Q: The target is a KTSC domain-containing protein from Veillonellaceae: MHLISVESSNVECIGYEDGVIEVHFNNGYVYQYTGTTSSLFDEFLNSESKGRFVHQRLKDNFPTIRIE

The starting binder is a nanobody: QVQLVESGGGSVQAGGSLRLSCAASGRTDSIYFMAWFRQAPGKERENVAVINWGDGSAYYAESVKGRFTISRDNAKNTVYLQMNSLKPEDTAVYYCAAYALSRRGGRYRLLDGYWGQGTQVTVSS

Co-folded model of the target and the binder:
């Protein structure tokens, strides 16, 4: 998965591959959201707040797993 | 390992319906989610629907919400995609896929080996 660095107080980098969005947080936690689309990822990339986008658009709307 | 076999594609008139099937065999206990993807000529492969294998929760792309329904029959290890109100824009090769947990990394992965043949759906106006 190709990861893109972002400017955010909470998020270090984000990526997308084959219906999976992956989010790397600055505290070292990594989450995957399945069932997503490339167009949703484009919205995420262009969002003003990566942390707010995760909370409002990803967390409750897609199957989620924390990776260690 | 897991094998997935798609079937049910064909040609229909706009407004028609088709039902795709995907039979899973082999080591299906590693499957967490099943998905349908599609790819039209000259376009990127897009996720169409995902179903949670355990609880049956379904998730859909905006382009198909209200028209397509993903479902499962766990006794047969089979997922279905019921496609109603078909449009010419739905013309594509449809692929069944599984999200499984990688033993090495503990990370969910779409299984790449299932992008092989797919099943053709053609919707004429």
């Amino acid at each position: 998965m190709h990861l893109i660095s972002v400017e955010s107080s909470n998020v270090e980098c984000i990526g997308y591959e084959d219906g999976v969005i992956e989010v790397h947080f600055n505290n070292g936690y990594v989450y995957q959201y399945t069932g997503t689309t490339s167009s949703l990822f484009d919205e995420f990339l262009n969002s003003e707040s990566k942390g707010r986008f995760v909370h409002q658009r990803l967390k409750d709307n897609f199957p989620t797993i924390r990776i260690e | 390992q897991v094998q997935l076999v798609e079937s049910g594609g064909g040609s229909v008139q706009a407004g028609g319906s088709l039902r795709l099937s995907c039979a899973a065999s082999g080591r299906t206990d590693s499957i967490y989610f099943m998905a349908w993807f599609r790819q039209a000529p000259g376009k990127e492969r897009e996720n169409v629907a995902v179903i949670n294998w355990g609880d049956g929760s379904a998730y859909y792309a905006e382009s198909v919400k209200g028209r397509f329904t993903i479902s499962r029959d766990n006794a047969k290890n089979t997922v279905y995609l019921q496609m109603n109100s078909l449009k010419p824009e739905d013309t594509a090769v449809y692929y069944c896929a599984a999200y499984a947990l990688s033993r090495r990394g503990g990370r969910y992965r779409l299984l790449d080996g299932y992008w092989g043949q797919g099943t053709q759906v053609t919707v004429s106006s």

How does it sit on the target?

A: It has no reliably predicted placement. Structures and outcomes here are all computed rather than measured, with each effect drawn from comparing scores of modelled interfaces. Residues are numbered sequentially along each chain, not by an antibody scheme.

Q: The first step puts valine in place of the binder's Phe33, in CDR1, and aspartate in place of Asn52, in CDR2. What happens?

A: Neither old residue has dependable contacts. The pair is predicted to strengthen binding, and this design becomes the current lead. Val33 rests against the target's Thr34 and Pro63, while Asp52 grazes Pro63. A smaller side chain at 33 may let the surfaces meet.

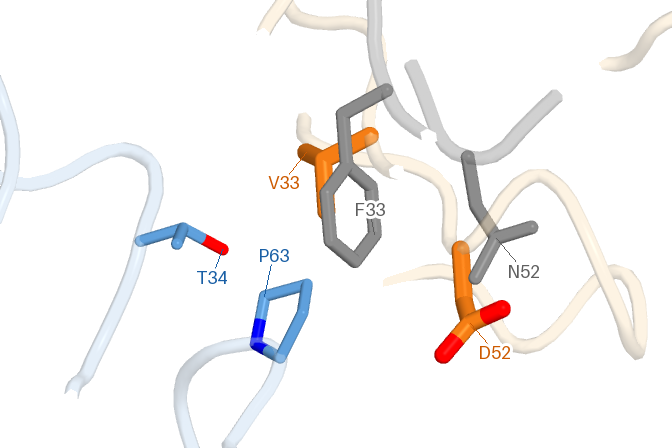
Valine in place of Phe33 and aspartate in place of Asn52, with old side chains gray, new ones orange, and target Thr34 and Pro63 blue. Throughout, dashed lines are the polar contacts of just the one model drawn; a bond that most other predictions lack is treated as absent in the text.

Q: What about tryptophan in place of Tyr99, in CDR3?

A: The tyrosine lies against target Gly19 and Val20. The replacement is superior by the score and is kept. Trp99 hydrogen-bonds to the target's Asp18 backbone and covers Gly19, Thr34 and Gly35, so its broader ring probably suits the backbone exposed around these glycines. Binder Trp115 also gains a hydrogen bond to Asp18, while binder Asn47 loses one to the Gly35 backbone.

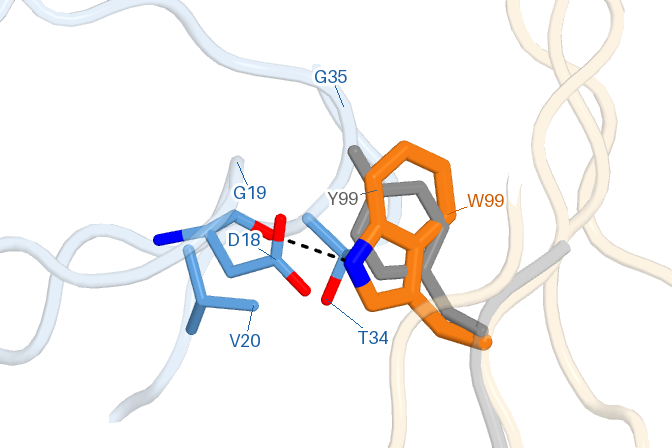
Tryptophan in place of Tyr99, with target Asp18, Gly19, Val20, Thr34 and Gly35.

Q: And isoleucine in place of Asp52, with glutamine in place of Leu110 in CDR3?

A: Asp52 only brushes target Pro63, and Leu110 has no consistent partner. This step is predicted to weaken binding, so the current lead stands. Ile52 packs against Pro63 and Gln110 stays unengaged. Binder Tyr32 gains contact with target Ile65 and Asn47 regains its hydrogen bond, so the contacts do not explain the decline.

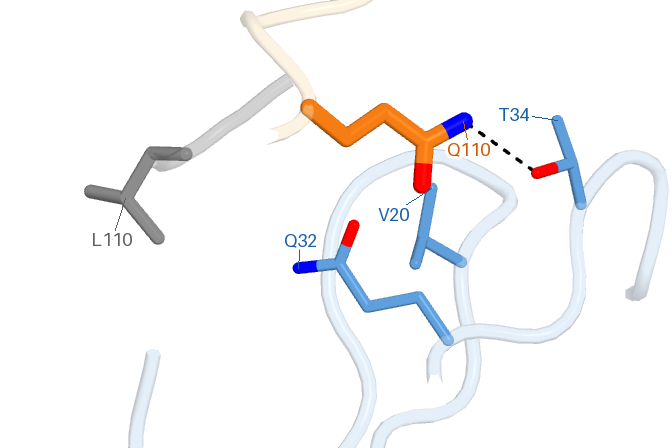
Glutamine in place of Leu110, the old binder laid onto the new pose, with target Val20, Gln32 and Thr34.

Q: How does isoleucine in place of Leu101, in CDR3, fare?

A: Leu101 just reaches target Ile65. The score is essentially unchanged, and leucine stays. Ile101 makes the same glancing contact, which may be why the shape of this hydrophobic side chain matters little.

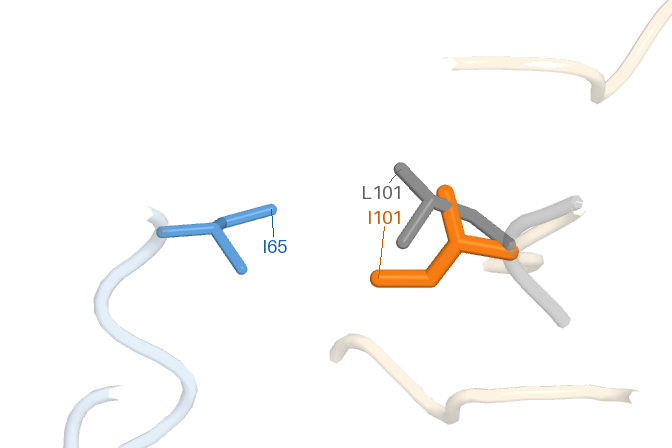
Isoleucine in place of Leu101, with target Ile65.

Q: What does aspartate in place of Tyr108, also in CDR3, do?

A: The tyrosine leans on target Ile65. Its replacement is predicted to impair binding and is dropped. Asp108 finds no lasting contact, although binder Tyr32 picks up Ile65. A short, charged group is probably a poor substitute for a ring beside a hydrophobic residue.

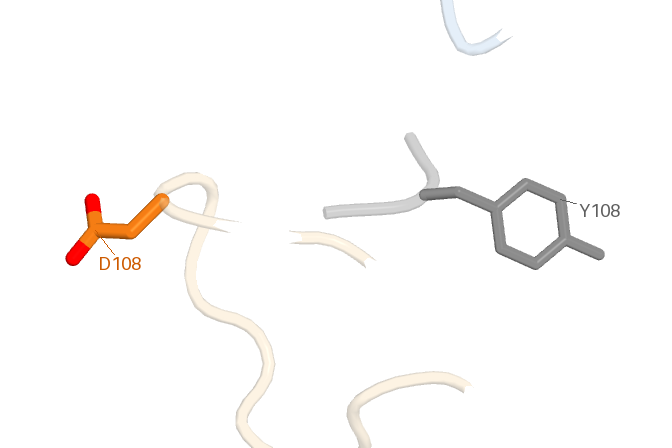
Aspartate in place of Tyr108, the old binder laid onto the new pose, with no target residue near enough to draw.

Q: Suppose histidine goes in place of Tyr59, in CDR2, and tryptophan in place of Tyr108?

A: Tyr59 spans the target loop of Asp60, Asn61, Phe62 and Pro63, while Tyr108 meets Ile65. The result is far inferior by the score and is set aside. His59 hydrogen-bonds to the Asp60 backbone and keeps Asn61 and Pro63, but no longer packs against Phe62. Trp108 still meets Ile65. Reduced loop coverage could be the cost, though either replacement may be responsible.

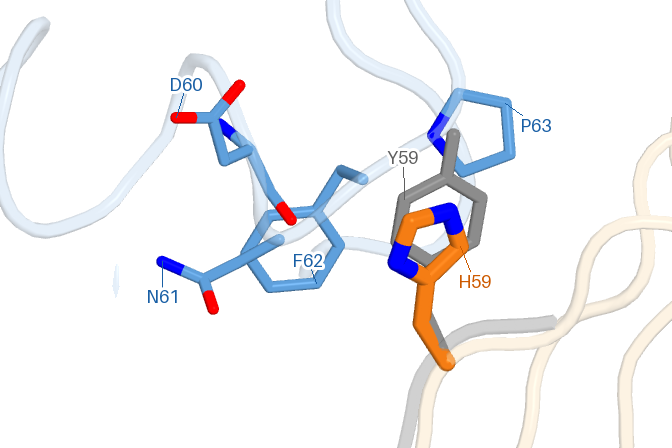
Histidine in place of Tyr59, with target Asp60, Asn61, Phe62 and Pro63.

Q: What if phenylalanine returns in place of Val33?

A: Val33 sits against target Thr34 and Pro63. Predicted binding weakens sharply, so valine remains. With Phe33 the nanobody has no trustworthy placement, which suggests that the ring is too bulky here and supports a role for valine in the first step's gain.

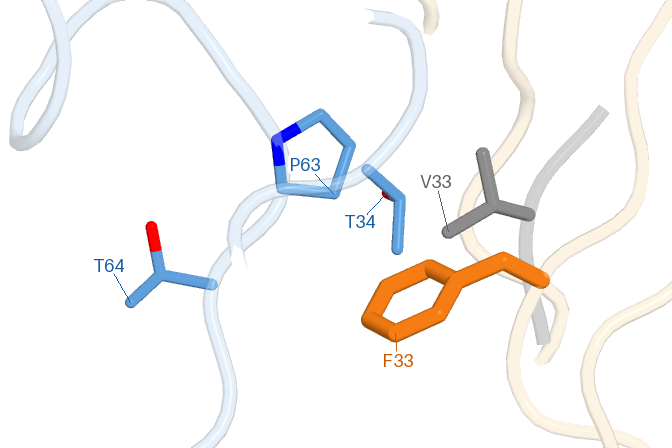
Phenylalanine in place of Val33, with target Thr34, Pro63 and Thr64.

Q: And tyrosine in place of Trp99, together with valine in place of Leu101?

A: Trp99 bonds to the target's Asp18 backbone and covers Gly19, Thr34 and Gly35, while Leu101 skims Ile65. The pair is predicted to impair binding severely and is not kept. No dependable pose emerges. Losing tryptophan is the likelier cause, given its earlier benefit, but valine may contribute.

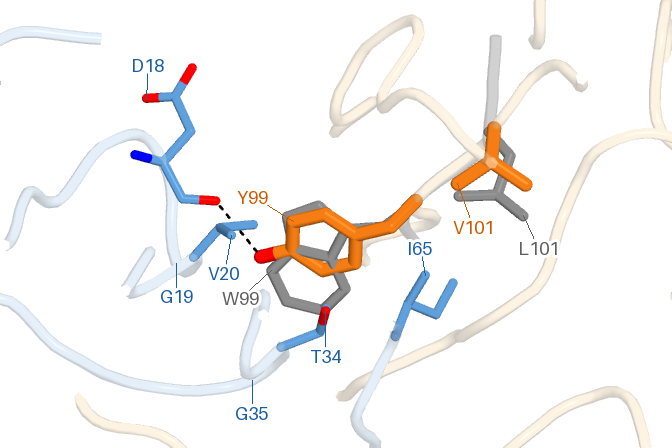
Tyrosine in place of Trp99 and valine in place of Leu101, with target Asp18, Gly19, Thr34, Gly35 and Ile65.

Q: What comes of serine in place of Leu110 and alanine in place of Gly113, both in CDR3?

A: Leu110 has no stable contact, and Gly113 hardly meets target Asp18. This step is predicted to improve binding and gives the current lead. Ala113 packs against Asp18, Ser110 has no steady partner in this model, and binder Trp115 loses its hydrogen bond to Asp18. Alanine's methyl group may fill a small gap, but the credit cannot be divided between the replacements.

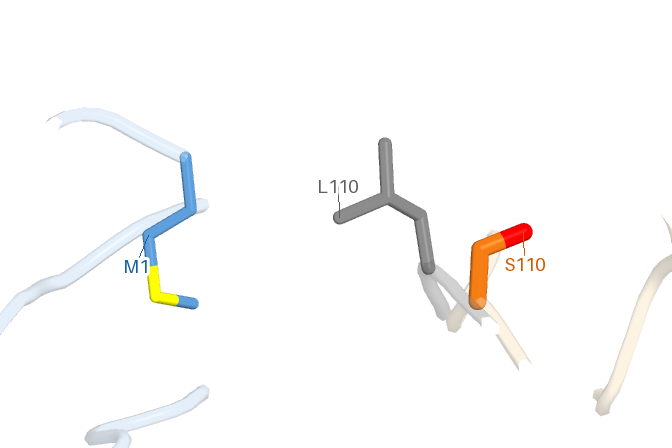
Serine in place of Leu110, with target Met1.

Q: How about threonine in place of Arg109, in the same loop?

A: The arginine makes only faint contact with target Ile65. Threonine is superior by the score and is carried forward. It hydrogen-bonds to target Gln32, as does the backbone of binder Ser110. Binder Tyr32 leaves target Thr34 to lie on Pro63 and bond to the Thr64 backbone. A short polar side chain seems to let CDR3 settle against the strand bearing Gln32.

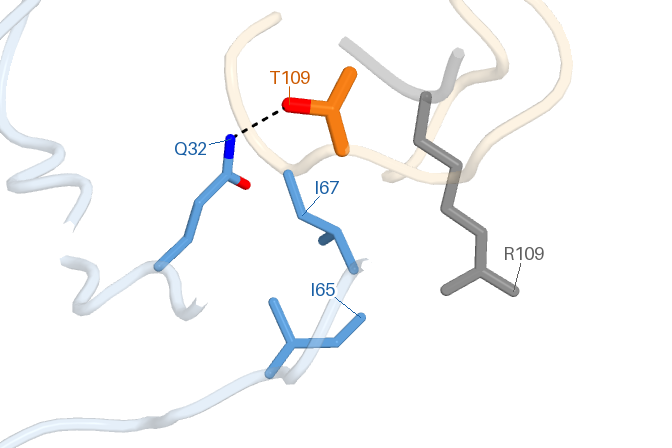
Threonine in place of Arg109, with target Gln32, Ile65 and Ile67.

Q: What follows from glutamine in place of Tyr32, in CDR1, and glutamate in place of Tyr108?

A: Tyr32 contacts target Pro63, Ile65 and the Thr64 backbone, while Tyr108 now only grazes Ile67. Binding is predicted to weaken greatly, and the current lead holds. The new glutamine merely brushes Ile65, and Glu108 has no regular partner. Binder Ser110 loses its hydrogen bonds to target Gln32 and Thr34, though binder Leu111 gains Ile65. Losing the ring at 32 may loosen the fit, but that change is not isolated.

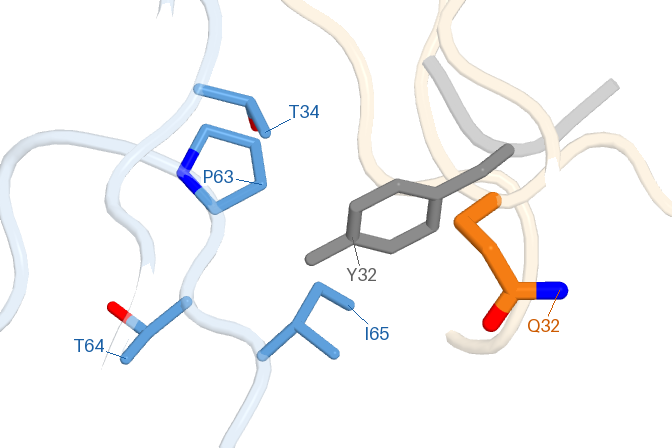
Glutamine in place of Tyr32, with target Thr34, Pro63, Thr64 and Ile65.

Q: And lysine in place of Tyr59, with aspartate in place of Arg107 in CDR3?

A: Tyr59 covers the target loop from Asp60 to Pro63, and Arg107 lies against target Glu68 in a salt bridge. By the score this design is far inferior, and it is discarded. Its placement is too uncertain to give contacts. Aspartate could repel Glu68, and lysine lacks a flat face for the loop, so either or both may matter.

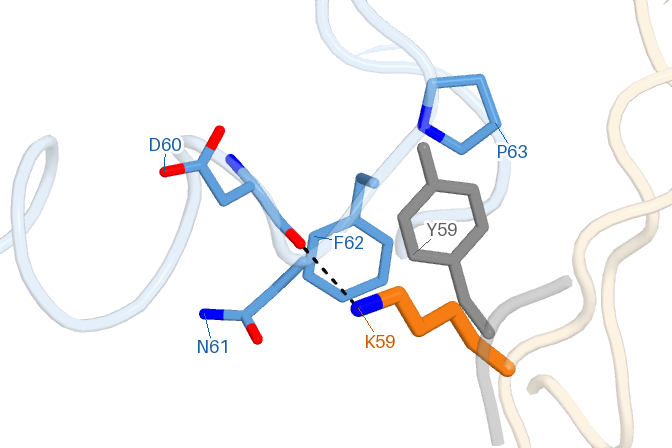
Lysine in place of Tyr59, with target Asp60, Asn61, Phe62 and Pro63.

Q: What happens with arginine back in place of Thr109 and glycine in place of Ala113?

A: Thr109 hydrogen-bonds to target Gln32, and Ala113 rests on Asp18. The reversal is predicted to impair binding heavily and is not adopted. Both contacts fade to a light touch. Binder Tyr32 trades target Pro63 and Thr64 for a hydrogen bond to Thr34, and binder Asp52 loses its packing against Pro63. The step appears to undo the fit gained earlier.

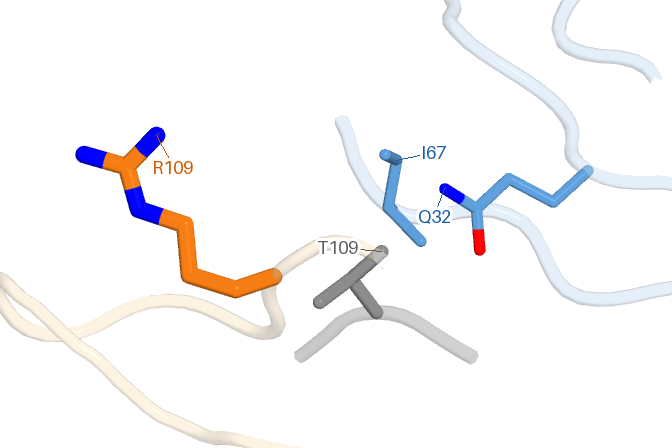
Arginine in place of Thr109, with target Gln32 and Ile67.

Q: How do tyrosine in place of Arg104 and isoleucine in place of Tyr108 fare in CDR3?

A: The old residues lightly touch target Glu17 and Ile67, respectively. Predicted binding is much weaker, so both are retained. Ile108 packs against Ile67, but Tyr104 has no consistent contact, and binder Tyr32 again shifts from target Pro63 and Thr64 to Thr34. That shift, or losing a positive charge near Glu17, may outweigh the added packing.

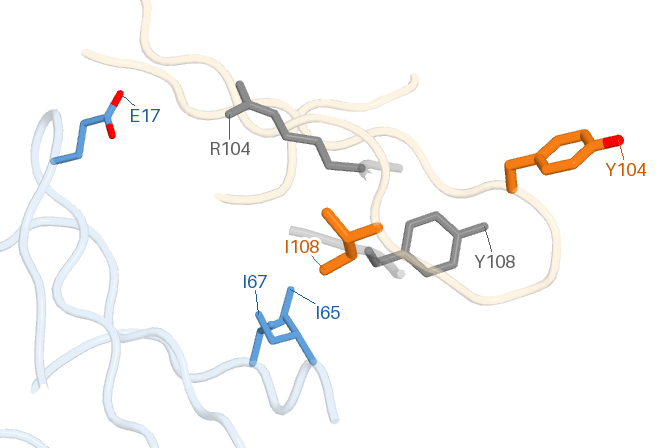
Isoleucine in place of Tyr108 and tyrosine in place of Arg104, with target Glu17, Ile65 and Ile67.

Q: What about glutamate in place of Tyr32 and glycine in place of Ala113?

A: Tyr32 lies across target Pro63 and Ile65 and bonds to the Thr64 backbone, while Ala113 meets Asp18. The step is far inferior by the score, leaving the current lead unchanged. Glu32 keeps only Ile65, and Gly113 scarcely reaches Asp18. Binder Trp99 exchanges target Thr34 for Val20, binder Leu111 gains Ile65, and binder Asn47 and the Ser110 backbone lose target Thr37 and Gln32, respectively. Removing both ring and methyl group probably unsettles the wider interface.

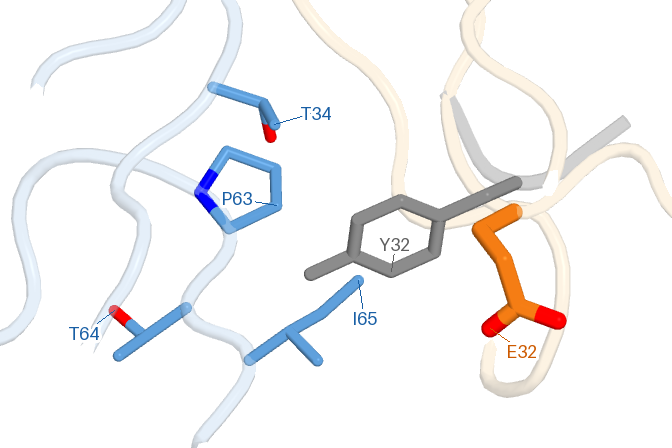
Glutamate in place of Tyr32, with target Thr34, Pro63, Thr64 and Ile65.

Q: Suppose tyrosine goes in place of Trp99 and leucine in place of Ser110?

A: Trp99 occupies the target patch of Asp18, Gly19, Thr34 and Gly35, and Ser110 hydrogen-bonds to target Gln32 and Thr34. This pair is predicted to weaken binding drastically and is dropped. The nanobody cannot be placed with confidence. Tyrosine's smaller ring and leucine's lack of a hydroxyl are both plausible causes.

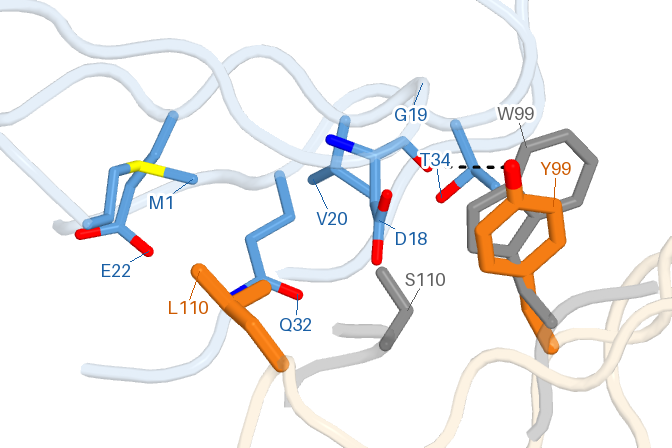
Tyrosine in place of Trp99 and leucine in place of Ser110, with target Asp18, Gly19, Val20, Gln32 and Thr34.

Q: And asparagine in place of Leu111, in CDR3?

A: The leucine nestles against target Val20. The replacement is predicted to impair binding greatly, so leucine stays. Asn111 only skims target Val20, Gln32 and Thr34. Binder Tyr32 moves from Pro63 and Thr64 to Thr34, and the Ser110 backbone loses its bond to Gln32, although binder Tyr108 gains packing against target Ile67. The hydrophobic contact with Val20 probably helps hold its neighbours in position.

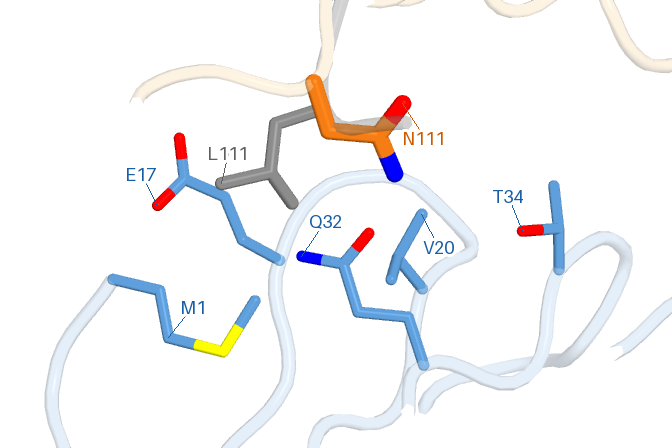
Asparagine in place of Leu111, with target Val20, Gln32 and Thr34.

Q: Which design is best overall?

A: The current lead, carrying Val33, Asp52, Trp99, Thr109, Ser110 and Ala113, is far superior to the start by the score and has a confidently predicted interface. Its sequence is: QVQLVESGGGSVQAGGSLRLSCAASGRTDSIYVMAWFRQAPGKERENVAVIDWGDGSAYYAESVKGRFTISRDNAKNTVYLQMNSLKPEDTAVYYCAAWALSRRGGRYTSLDAYWGQGTQVTVSS

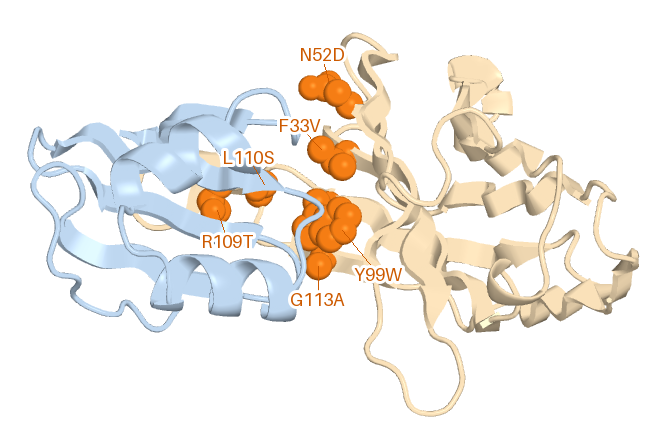
The whole final complex, with the target pale blue, the binder pale orange, and side chains that differ from the start as orange spheres.

Q: What does this target want from a binder?

A: Judging from single replacements, the predictions favor a compact valine at 33 against target Thr34 and Pro63, tryptophan at 99 over Gly19 and Gly35, a short hydrogen-bonding threonine at 109 for Gln32, and a hydrophobic leucine at 111 on Val20.

Less certainly, because the evidence comes from paired replacements, they favor tyrosines at 32 and 59 around target Pro63, arginine at 107 opposite Glu68, serine at 110 beside Gln32 and Thr34, and alanine at 113 against Asp18. The binder's Val50 and Asp52, with framework residues Phe37, Asn47 and Trp115, complete the modelled interface.

The predictions disfavor phenylalanine at 33, tyrosine at 99, aspartate at 108, arginine at 109 and asparagine at 111. They also suggest avoiding changes that draw binder Tyr32 away from target Pro63 and Thr64, even when new contacts appear elsewhere.